# A minibinder against a Streptomyces restriction endonuclease

Target, a restriction endonuclease from an unclassified Streptomyces, possibly one domain of it: MRYSLAHLDALDPRAFELAICALLRRDGLTAEHVGKAGDKGADVLVVDRSRRRVVVQCKRLRPDRRVGDQDVQRVNGTYRHDHGAQFAVIVTTGGFTAAARASGPRYGIRLVDRDALERWADLGEPLYRILRVPDEGAQRRRWAPGSWWRARTLG

Starting binder, 92 residues: DEDEEESEEEEDEKKKKIRGLRKKFKNKAKVVEKFMGSSTEERLEAIEAFSDFLDEKGYSKLYYNNKFDEEDIVAAFLEFLLDQGVSPEELQ

A model of the two together, with the target as the first chain:
Amino acid sequence: MRYSLAHLDALDPRAFELAICALLRRDGLTAEHVGKAGDKGADVLVVDRSRRRVVVQCKRLRPDRRVGDQDVQRVNGTYRHDHGAQFAVIVTTGGFTAAARASGPRYGIRLVDRDALERWADLGEPLYRILRVPDEGAQRRRWAPGSWWRARTLG
Amino acid sequence: DEDEEESEEEEDEKKKKIRGLRKKFKNKAKVVEKFMGSSTEERLEAIEAFSDFLDEKGYSKLYYNNKFDEEDIVAAFLEFLLDQGVSPEELQ
């Protein structure tokens, strides 16, 4: 499955978030859309094959618009402290200001601009390759029916 | 690197199973939200457990190739909850 930039630009913000969720799944990531019922500052929640926890914020903008440092600071204030995520990603159909590009990496926030989004969505390059996230390789998971729910309910 | 290939027939059978469960669980997205948890941390824990379930049940190719639509994913999560010991009555 692939999305051209023209297709992504035509999506409303919620549909854009769902498309990003589908792209994350295409990369082999377990990704679920949070919607408006979830915590602010996270639109998609991700667990990767190395069990890293990642939060993703989506910014569907006109192509000439840019995500500023204010949005980067907002994500920085929540993703590690409130969510327990190892890093965060901001994805936009537009660009980033110079201030955002300077501060994002400092805070462990990876930035996916319009060009990177085209490589990922349309050209099929995996996001973790674009972002240079270390490939830990797929780990085989151990599964036991009832284990998660019992742990959660019995403490 | 030749991995085990799941046949198109095997994928169709799993997809039919999910579509049967989807029919049984219509309008259960609110139930999924209840069990997913209220905090982002709880939701990430649930997603982690769900990813293990997808691998074990052989749903991974359908999930990661986007062969499941959103209602299929809800049905898969409800199956996961049943497998975890949640009773059918609790999913009402």
């Amino acid at each position: 499955m692939r999305y051209s930039l023209a297709h992504l630009d035509a999506l409303d913000p919620r549909a854009f978030e769902l498309a990003i969720c589908a792209l994350l799944r295409r990369d082999g990531l377990t990704a679920e859309h949070v919607g408006k019922a979830g915590d602010k500052g996270a639109d998609v929640l991700v667990v990767d094959r190395s069990r890293r926890r990642v939060v993703v914020q989506c910014k569907r903008l006109r192509p000439d618009r840019r995500v500023g440092d204010q949005d980067v600071q907002r994500v920085n204030g929540t993703y590690r402290h409130d969510h327990g995520a190892q890093f965060a990603v901001i994805v936009t159909t537009g660009g980033f200001t110079a201030a955002a590009r300077a501060s994002g990496p400092r805070y462990g926030i990876r930035l996916v601009d319009r060009d990177a989004l085209e490589r990922w969505a349309d050209l099929g390059e995996p996001l973790y390759r674009i972002l240079r996230v270390p490939d830990e390789g797929a780990q085989r998971r151990r599964w036991a029916p009832g284990s998660w729910w019992r742990a959660r309910t019995l403490g | 690197d030749e991995d085990e290939e799941e046949s198109e027939e095997e994928e169709d059978e799993k997809k039919k199973k999910i579509r049967g469960l989807r029919k049984k669980f219509k309008n259960k997205a609110k139930v999924v939200e209840k069990f997913m948890g209220s905090s982002t941390e709880e939701r990430l824990e649930a997603i982690e457990a769900f990813s293990d379930f997808l691998d074990e049940k052989g749903y991974s190719k359908l999930y990661y190739n986007n062969k499941f639509d959103e209602e299929d994913i809800v049905a898969a999560f409800l199956e996961f909850l049943l497998d975890q010991g949640v009773s059918p009555e609790e999913l009402q």

The site centers on target strands bearing T30, E32, L45 and V47, with R51 and R53 nearby. It also takes in a helix carrying A22 and R25, and a loop carrying W143, W148, W149 and R152. The binder's third helix crosses the strands, its fourth lies by R25, and its fifth faces the tryptophans.

All structures and binding outcomes here come from computation, and none has been measured. Each variant applies swaps to the working design, the best binder so far, and is compared with it.

## The strands and their arginines

The first variant is E48->V + D83->E. Binder E48 rests against target V47 and forms salt bridges with R51 and R53, while binder D83 only grazes the tryptophan loop. If you make these swaps, predicted binding drops steeply. V48 still touches target V47 and R51, and E83 has no steady partner. The lost charge pairing is the likeliest cause, though the swaps are not separated.

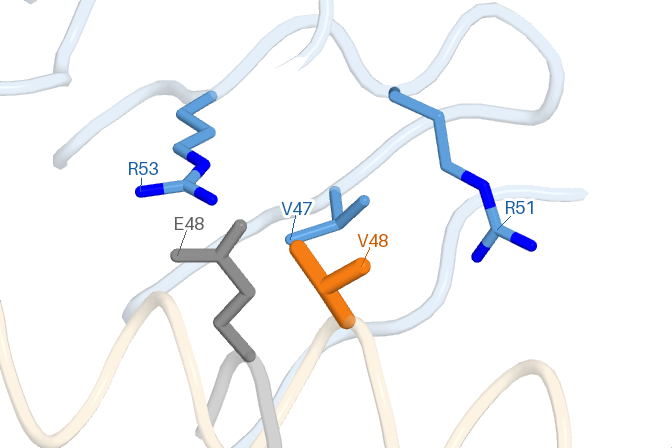
E48->V beside target V47, R51 and R53, with the old side chain gray, the new one orange and target residues blue. In every panel, a dashed line is a polar contact in that particular model; the discussion ignores those that don't recur across predictions.

In F53->Y + Q84->L, binder F53 starts against target W143, and binder Q84 lies along the same loop, hydrogen-bonding to the backbone of W148 and W149. The variant is predicted to perform on a par with the working design. Y53 loses its contact and L84 touches only target W149, suggesting that the glutamine's hydrogen bonds are dispensable.

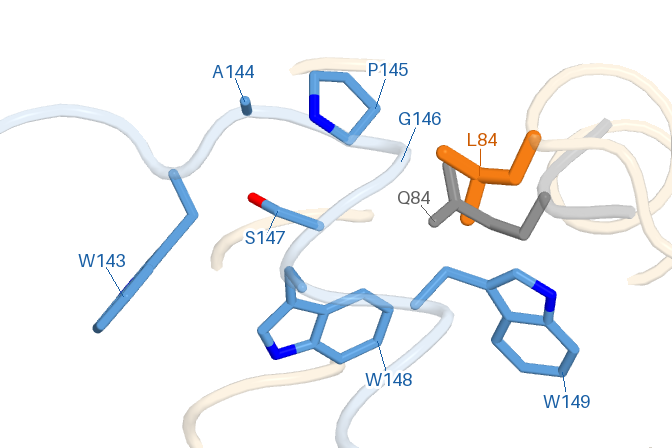
Q84->L beside the target loop from W143 to W149.

R43->Q + I47->T + F53->Y alters the third helix. Binder R43 leans on target L45, I47 sits among target T30, E32, L45 and V47, and F53 meets target W143. Predicted binding after these swaps is greatly reduced, and no reliable pose emerges. Since Y53 is tolerated in the previous variant, suspicion falls on the other swaps, particularly the small, polar threonine on a largely nonpolar patch.

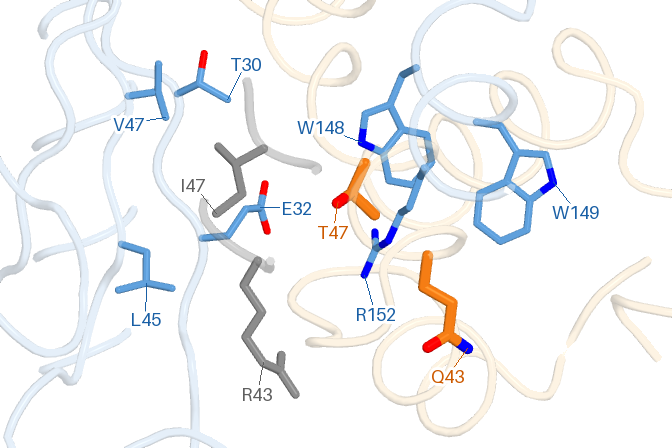
I47->T and R43->Q, laid onto the earlier pose, with target T30, E32, L45 and V47.

Next comes E45->D + E48->A + Q84->E. Binder E45 skims target R53 and W148, E48 pairs with target R51 and R53, and Q84 holds the loop backbone. The result is a looser predicted binder, in a different pose. D45 pairs with target R53, A48 keeps only target V47, and E84 touches target P145. The new salt bridge may not compensate for those lost at position 48.

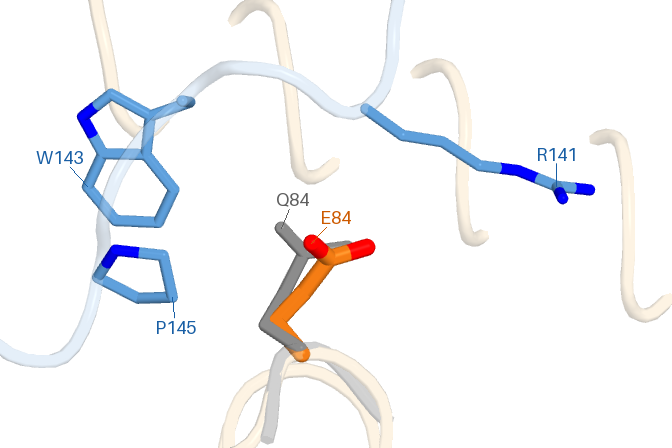
Q84->E with target R141, W143 and P145, the old binder laid onto the new pose.

M36->K + E48->M replaces the same arginine-binding glutamate, along with binder M36, whose backbone hydrogen-bonds to target R152. On this prediction, the swaps make binding weaker. The pose shifts, K36 meets target A37, and M48 touches target V47 and R51 without salt bridges. Three neutral replacements for E48 accompany losses, which points to its charge, although none is tested alone.

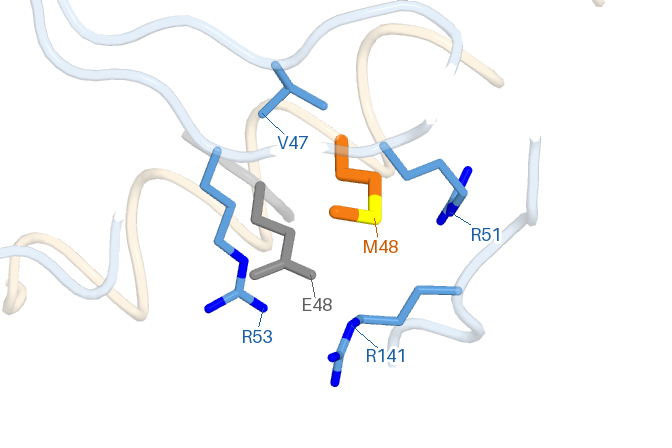
E48->M beside target V47, R51, R53 and R141.

## The tryptophan loop and the flanks

Q84->E, on its own, changes the binder glutamine that touches target W143, G146, W148 and W149. The swap improves predicted binding and enters the working design. E84 touches only target P145, while binder E45 gains target W143. These contacts do not explain the gain, though an acid may suit so arginine-rich a surface. The earlier loss with E84 therefore probably comes from its companion swaps.

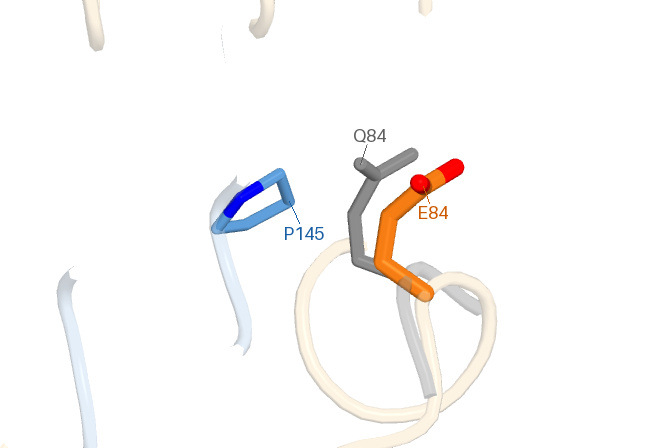
Q84->E beside target P145, the old binder laid onto the new pose.

In G37->Q + R43->F + V86->I, binder loop residue G37 has no steady partner, R43 pairs with target D39 and touches L45, and loop residue V86 meets target W149. With these swaps, predicted binding falls sharply. The pose shifts: Q37 grazes target V34 and G35, F43 lies against target E32, and I86 touches target W149 and R152. Binder T40 and I47 both leave target L45. Losing either the arginine's charge or the glycine's flexibility could be responsible.

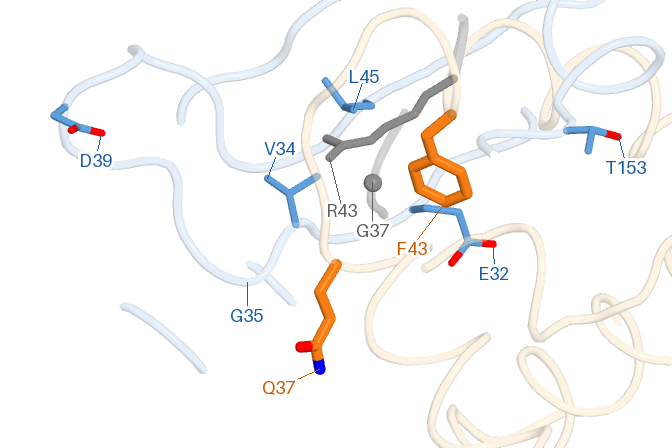
R43->F and G37->Q near target E32, V34, G35, D39 and L45.

F35->H + Y64->L removes two aromatic residues. Binder F35, in the second helix, brushes target V34 and W148; Y64, in the fourth, covers target R25, G28 and L29 and hydrogen-bonds to T30. The variant is predicted to match the working design. In a shifted pose, H35 makes only glancing contacts and L64 covers the same patch, while binder S51 takes up a hydrogen bond to target T30. Nonpolar bulk may be enough at position 64.

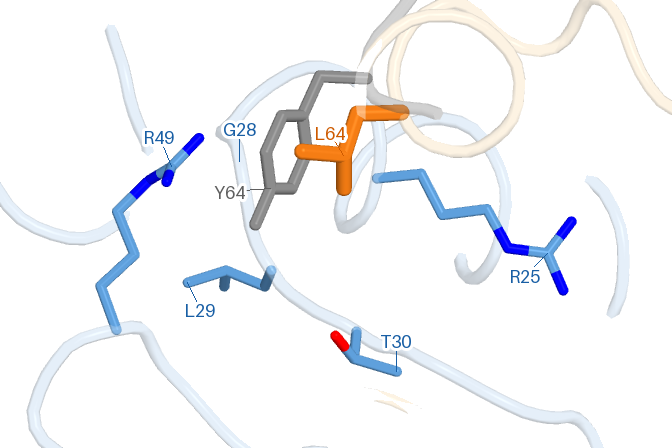
Y64->L beside target R25, G28, L29 and T30.

N66->A + E84->Q changes binder loop residue N66, which hydrogen-bonds to the backbone of target A22, and E84, which touches target P145. Predicted binding is reduced. A66 has no steady contact, while Q84 regains its bonds to the target loop backbone. Undoing the earlier gain could account for this, so the value of N66 remains uncertain.

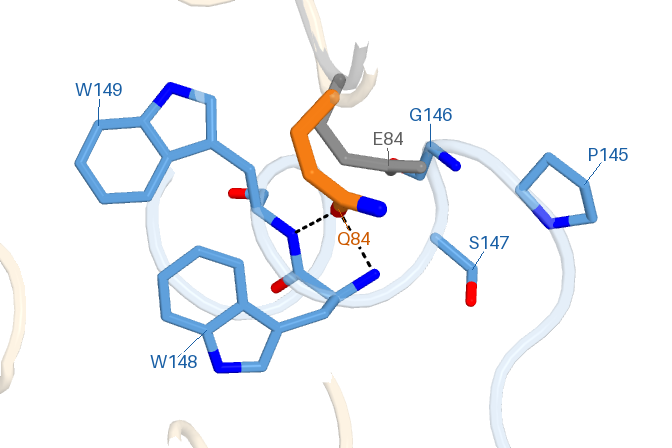
E84->Q with target P145, G146, W148 and W149, the old binder laid onto the new pose.

In D12->A + F80->L, binder D12 lies in the first helix without a target partner, and F80, in the fifth, rests on target W143. The result is a tighter predicted binder, and both swaps are kept. L80 meets target W148, and binder F35 and E84 gain target W149. Leucine may fit the loop better, but A12, still out of contact, could also help by stabilizing its helix.

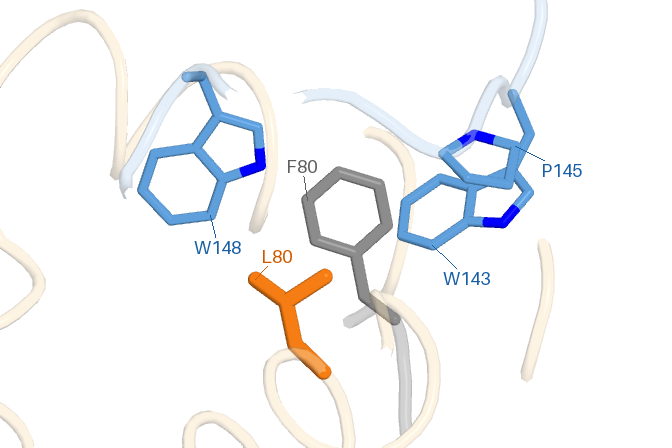
F80->L beside target W143, P145 and W148.

## The central helix and its supports

I47->L + S51->E changes the binder's contacts with the strands, where I47 nestles among target T30, E32, L45 and V47, and S51 hydrogen-bonds to target T30. On this prediction, binding becomes much weaker, with no dependable pose. Leucine branches differently and glutamate is larger and charged, so either could spoil a close fit.

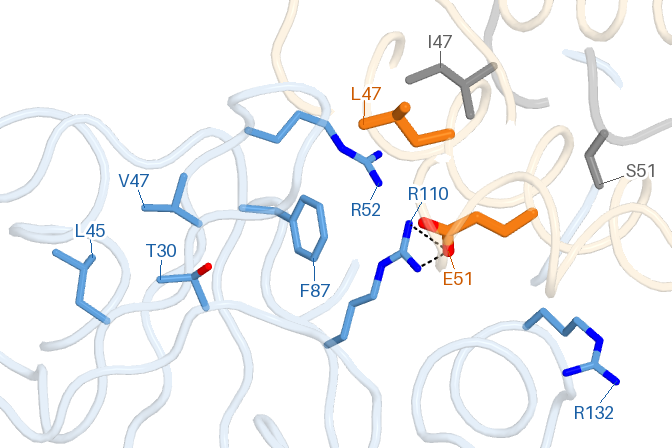
I47->L and S51->E with target residues including T30, L45 and V47.

F53->I concerns a third-helix binder residue that now has no steady target contact. The swap greatly weakens predicted binding, and the model cannot place the binder reliably. Lost contacts do not explain this. Given the earlier tolerance of tyrosine, an aromatic ring here may support the binder's own fold.

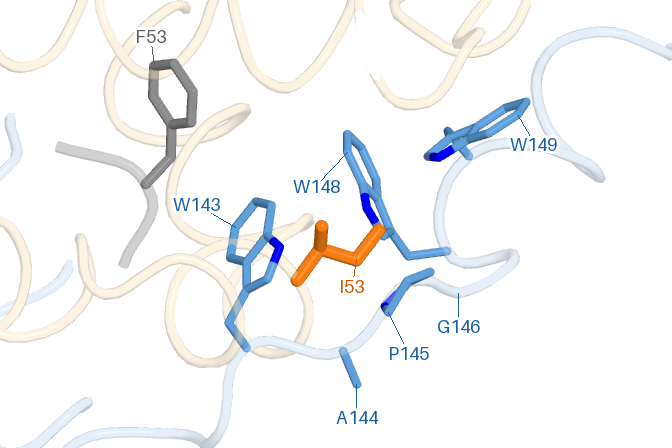
F53->I, laid onto the earlier pose, near target W143, W148 and W149.

L80->F + E84->Q restores two starting residues. Binder L80 touches target W148, while E84 hydrogen-bonds to the backbone of target G146 and rests on W149. If you make both swaps, predicted binding goes far down. F80 still touches target W148, and Q84 again bonds to the loop backbone, so the contacts offer little explanation. The loss does agree with the earlier gains involving these positions.

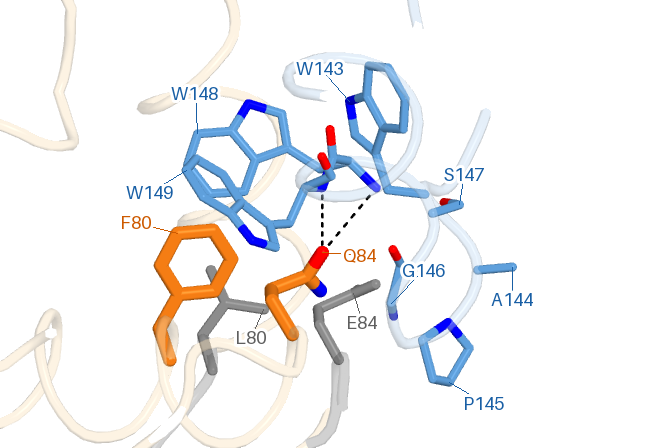
E84->Q and L80->F beside the target loop from W143 to W149.

G37->Q now appears alone, at a binder glycine that just brushes target R152. This form is predicted to perform far worse than the working design. Q37 finds no steady partner, the pose shifts, binder F35 leaves target W149, and binder M36 and E42 lose backbone hydrogen bonds to target R152. Glycine probably permits a turn that positions these residues, which could also explain the earlier loss with Q37.

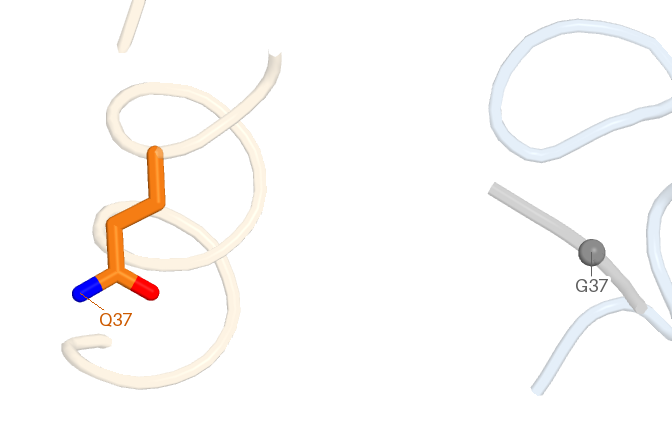
G37->Q, the old binder laid onto the new pose, with no target residue close enough to draw.

D52->H replaces a third-helix binder aspartate in slight contact with target R51 and R141. Predicted binding is essentially unchanged, and the swap is not kept. H52 hydrogen-bonds to target R51 and touches W143, but binder E48 loses its salt bridge to target R51. The gains and losses may cancel.

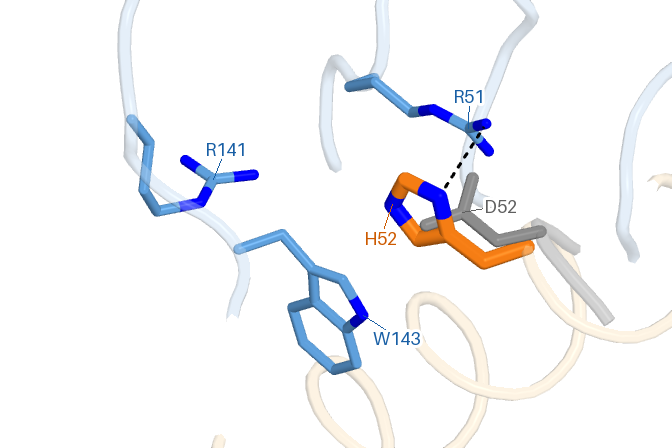
D52->H beside target R51, R141 and W143.

## The third and fifth helices

In E45->D + E56->R + L78->I, binder E45 pairs with target R152, while E56 and L78 have no steady target partners. The result is a tighter predicted binder, and all three swaps join the working design. D45 pairs with target R53 and touches W143, as in its earlier, losing variant, but this time binder E48 remains. Two acids near those arginines plausibly help, though R56 and I78, still out of contact, may contribute indirectly.

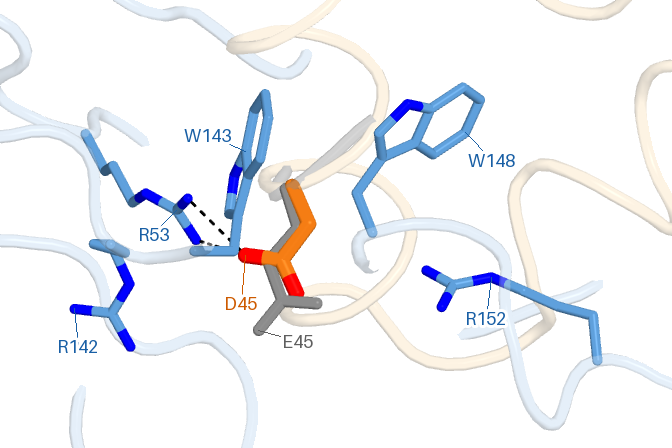
E45->D among target R53, R142, W143, W148 and R152.

L54->T + L80->H + E90->L changes binder L54, which skims target T30; L80, which rests on target W148; and E90, a loop residue without a partner. On this prediction, binding becomes far weaker, and no trustworthy pose is found. Trading helical leucines for polar residues may disturb the binder's core or its tryptophan contact, but no swap is isolated.

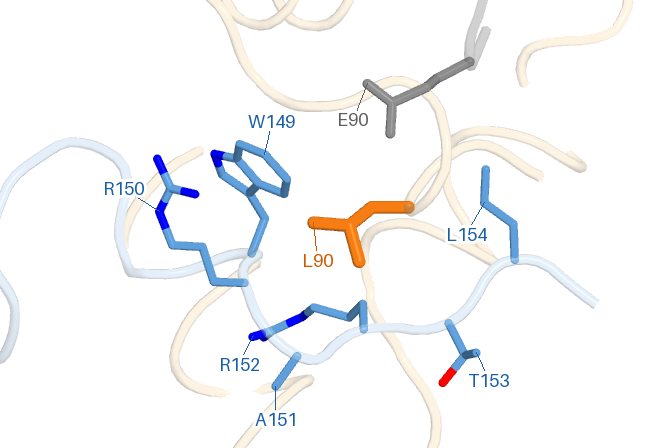
E90->L, laid onto the earlier pose, near the target stretch from W149 to L154.

F77->P replaces a fifth-helix binder residue lying against target E32. The swap severely weakens predicted binding and leaves the pose unresolved. Proline lacks the backbone NH that a helix needs, so it probably distorts the helix as well as removing the ring.

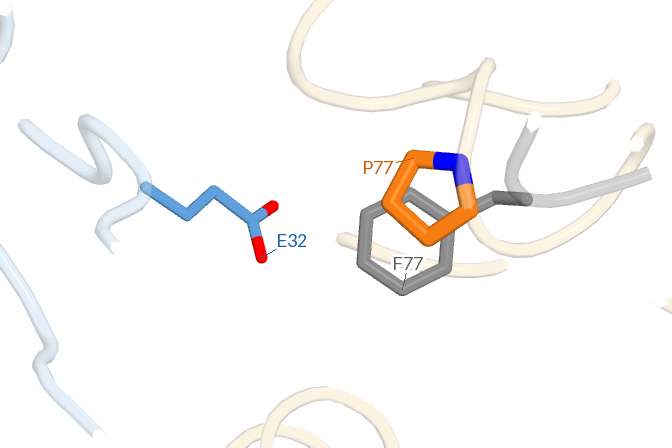
F77->P beside target E32.

## The whole interface

The best design carries D12->A + E45->D + E56->R + L78->I + F80->L + Q84->E. It is predicted to bind far better than the starting binder, with a confidently modelled interface.

Its sequence: DEDEEESEEEEAEKKKKIRGLRKKFKNKAKVVEKFMGSSTEERLDAIEAFSDFLDRKGYSKLYYNNKFDEEDIVAAFIELLLDEGVSPEELQ

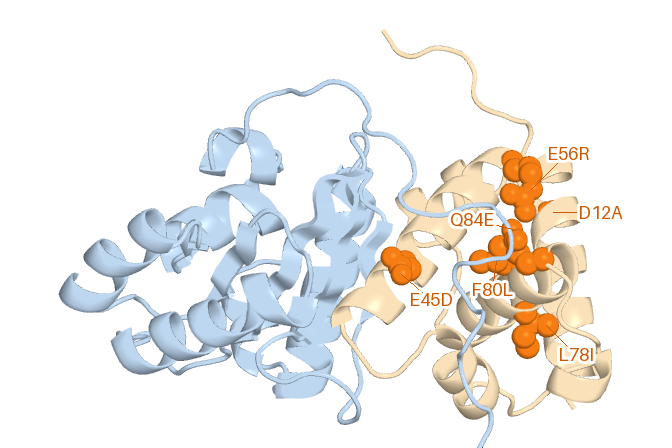
The final complex, with the target pale blue, the binder pale orange and side chains that differ from the start as orange spheres.

The predictions favor a close, nonpolar fit on the target's strands, with binder I47 over target L45 and V47 and a small S51 beside target T30. They favor acids at binder positions 45 and 48, facing target R51 and R53. At the tryptophan loop, they prefer binder L80 against target W148 and E84 by target G146 and W149. Binder Y63 and Y64 cover the region around target R25, although leucine appears tolerable at 64 and position 63 is untested.

The predictions also favor glycine at binder position 37 and an aromatic residue at 53, both probably for the binder's shape. They argue against proline at 77 and, less directly because other swaps accompany them, against neutralizing E48, replacing R43 or I47, enlarging S51, or making positions 54 and 80 polar.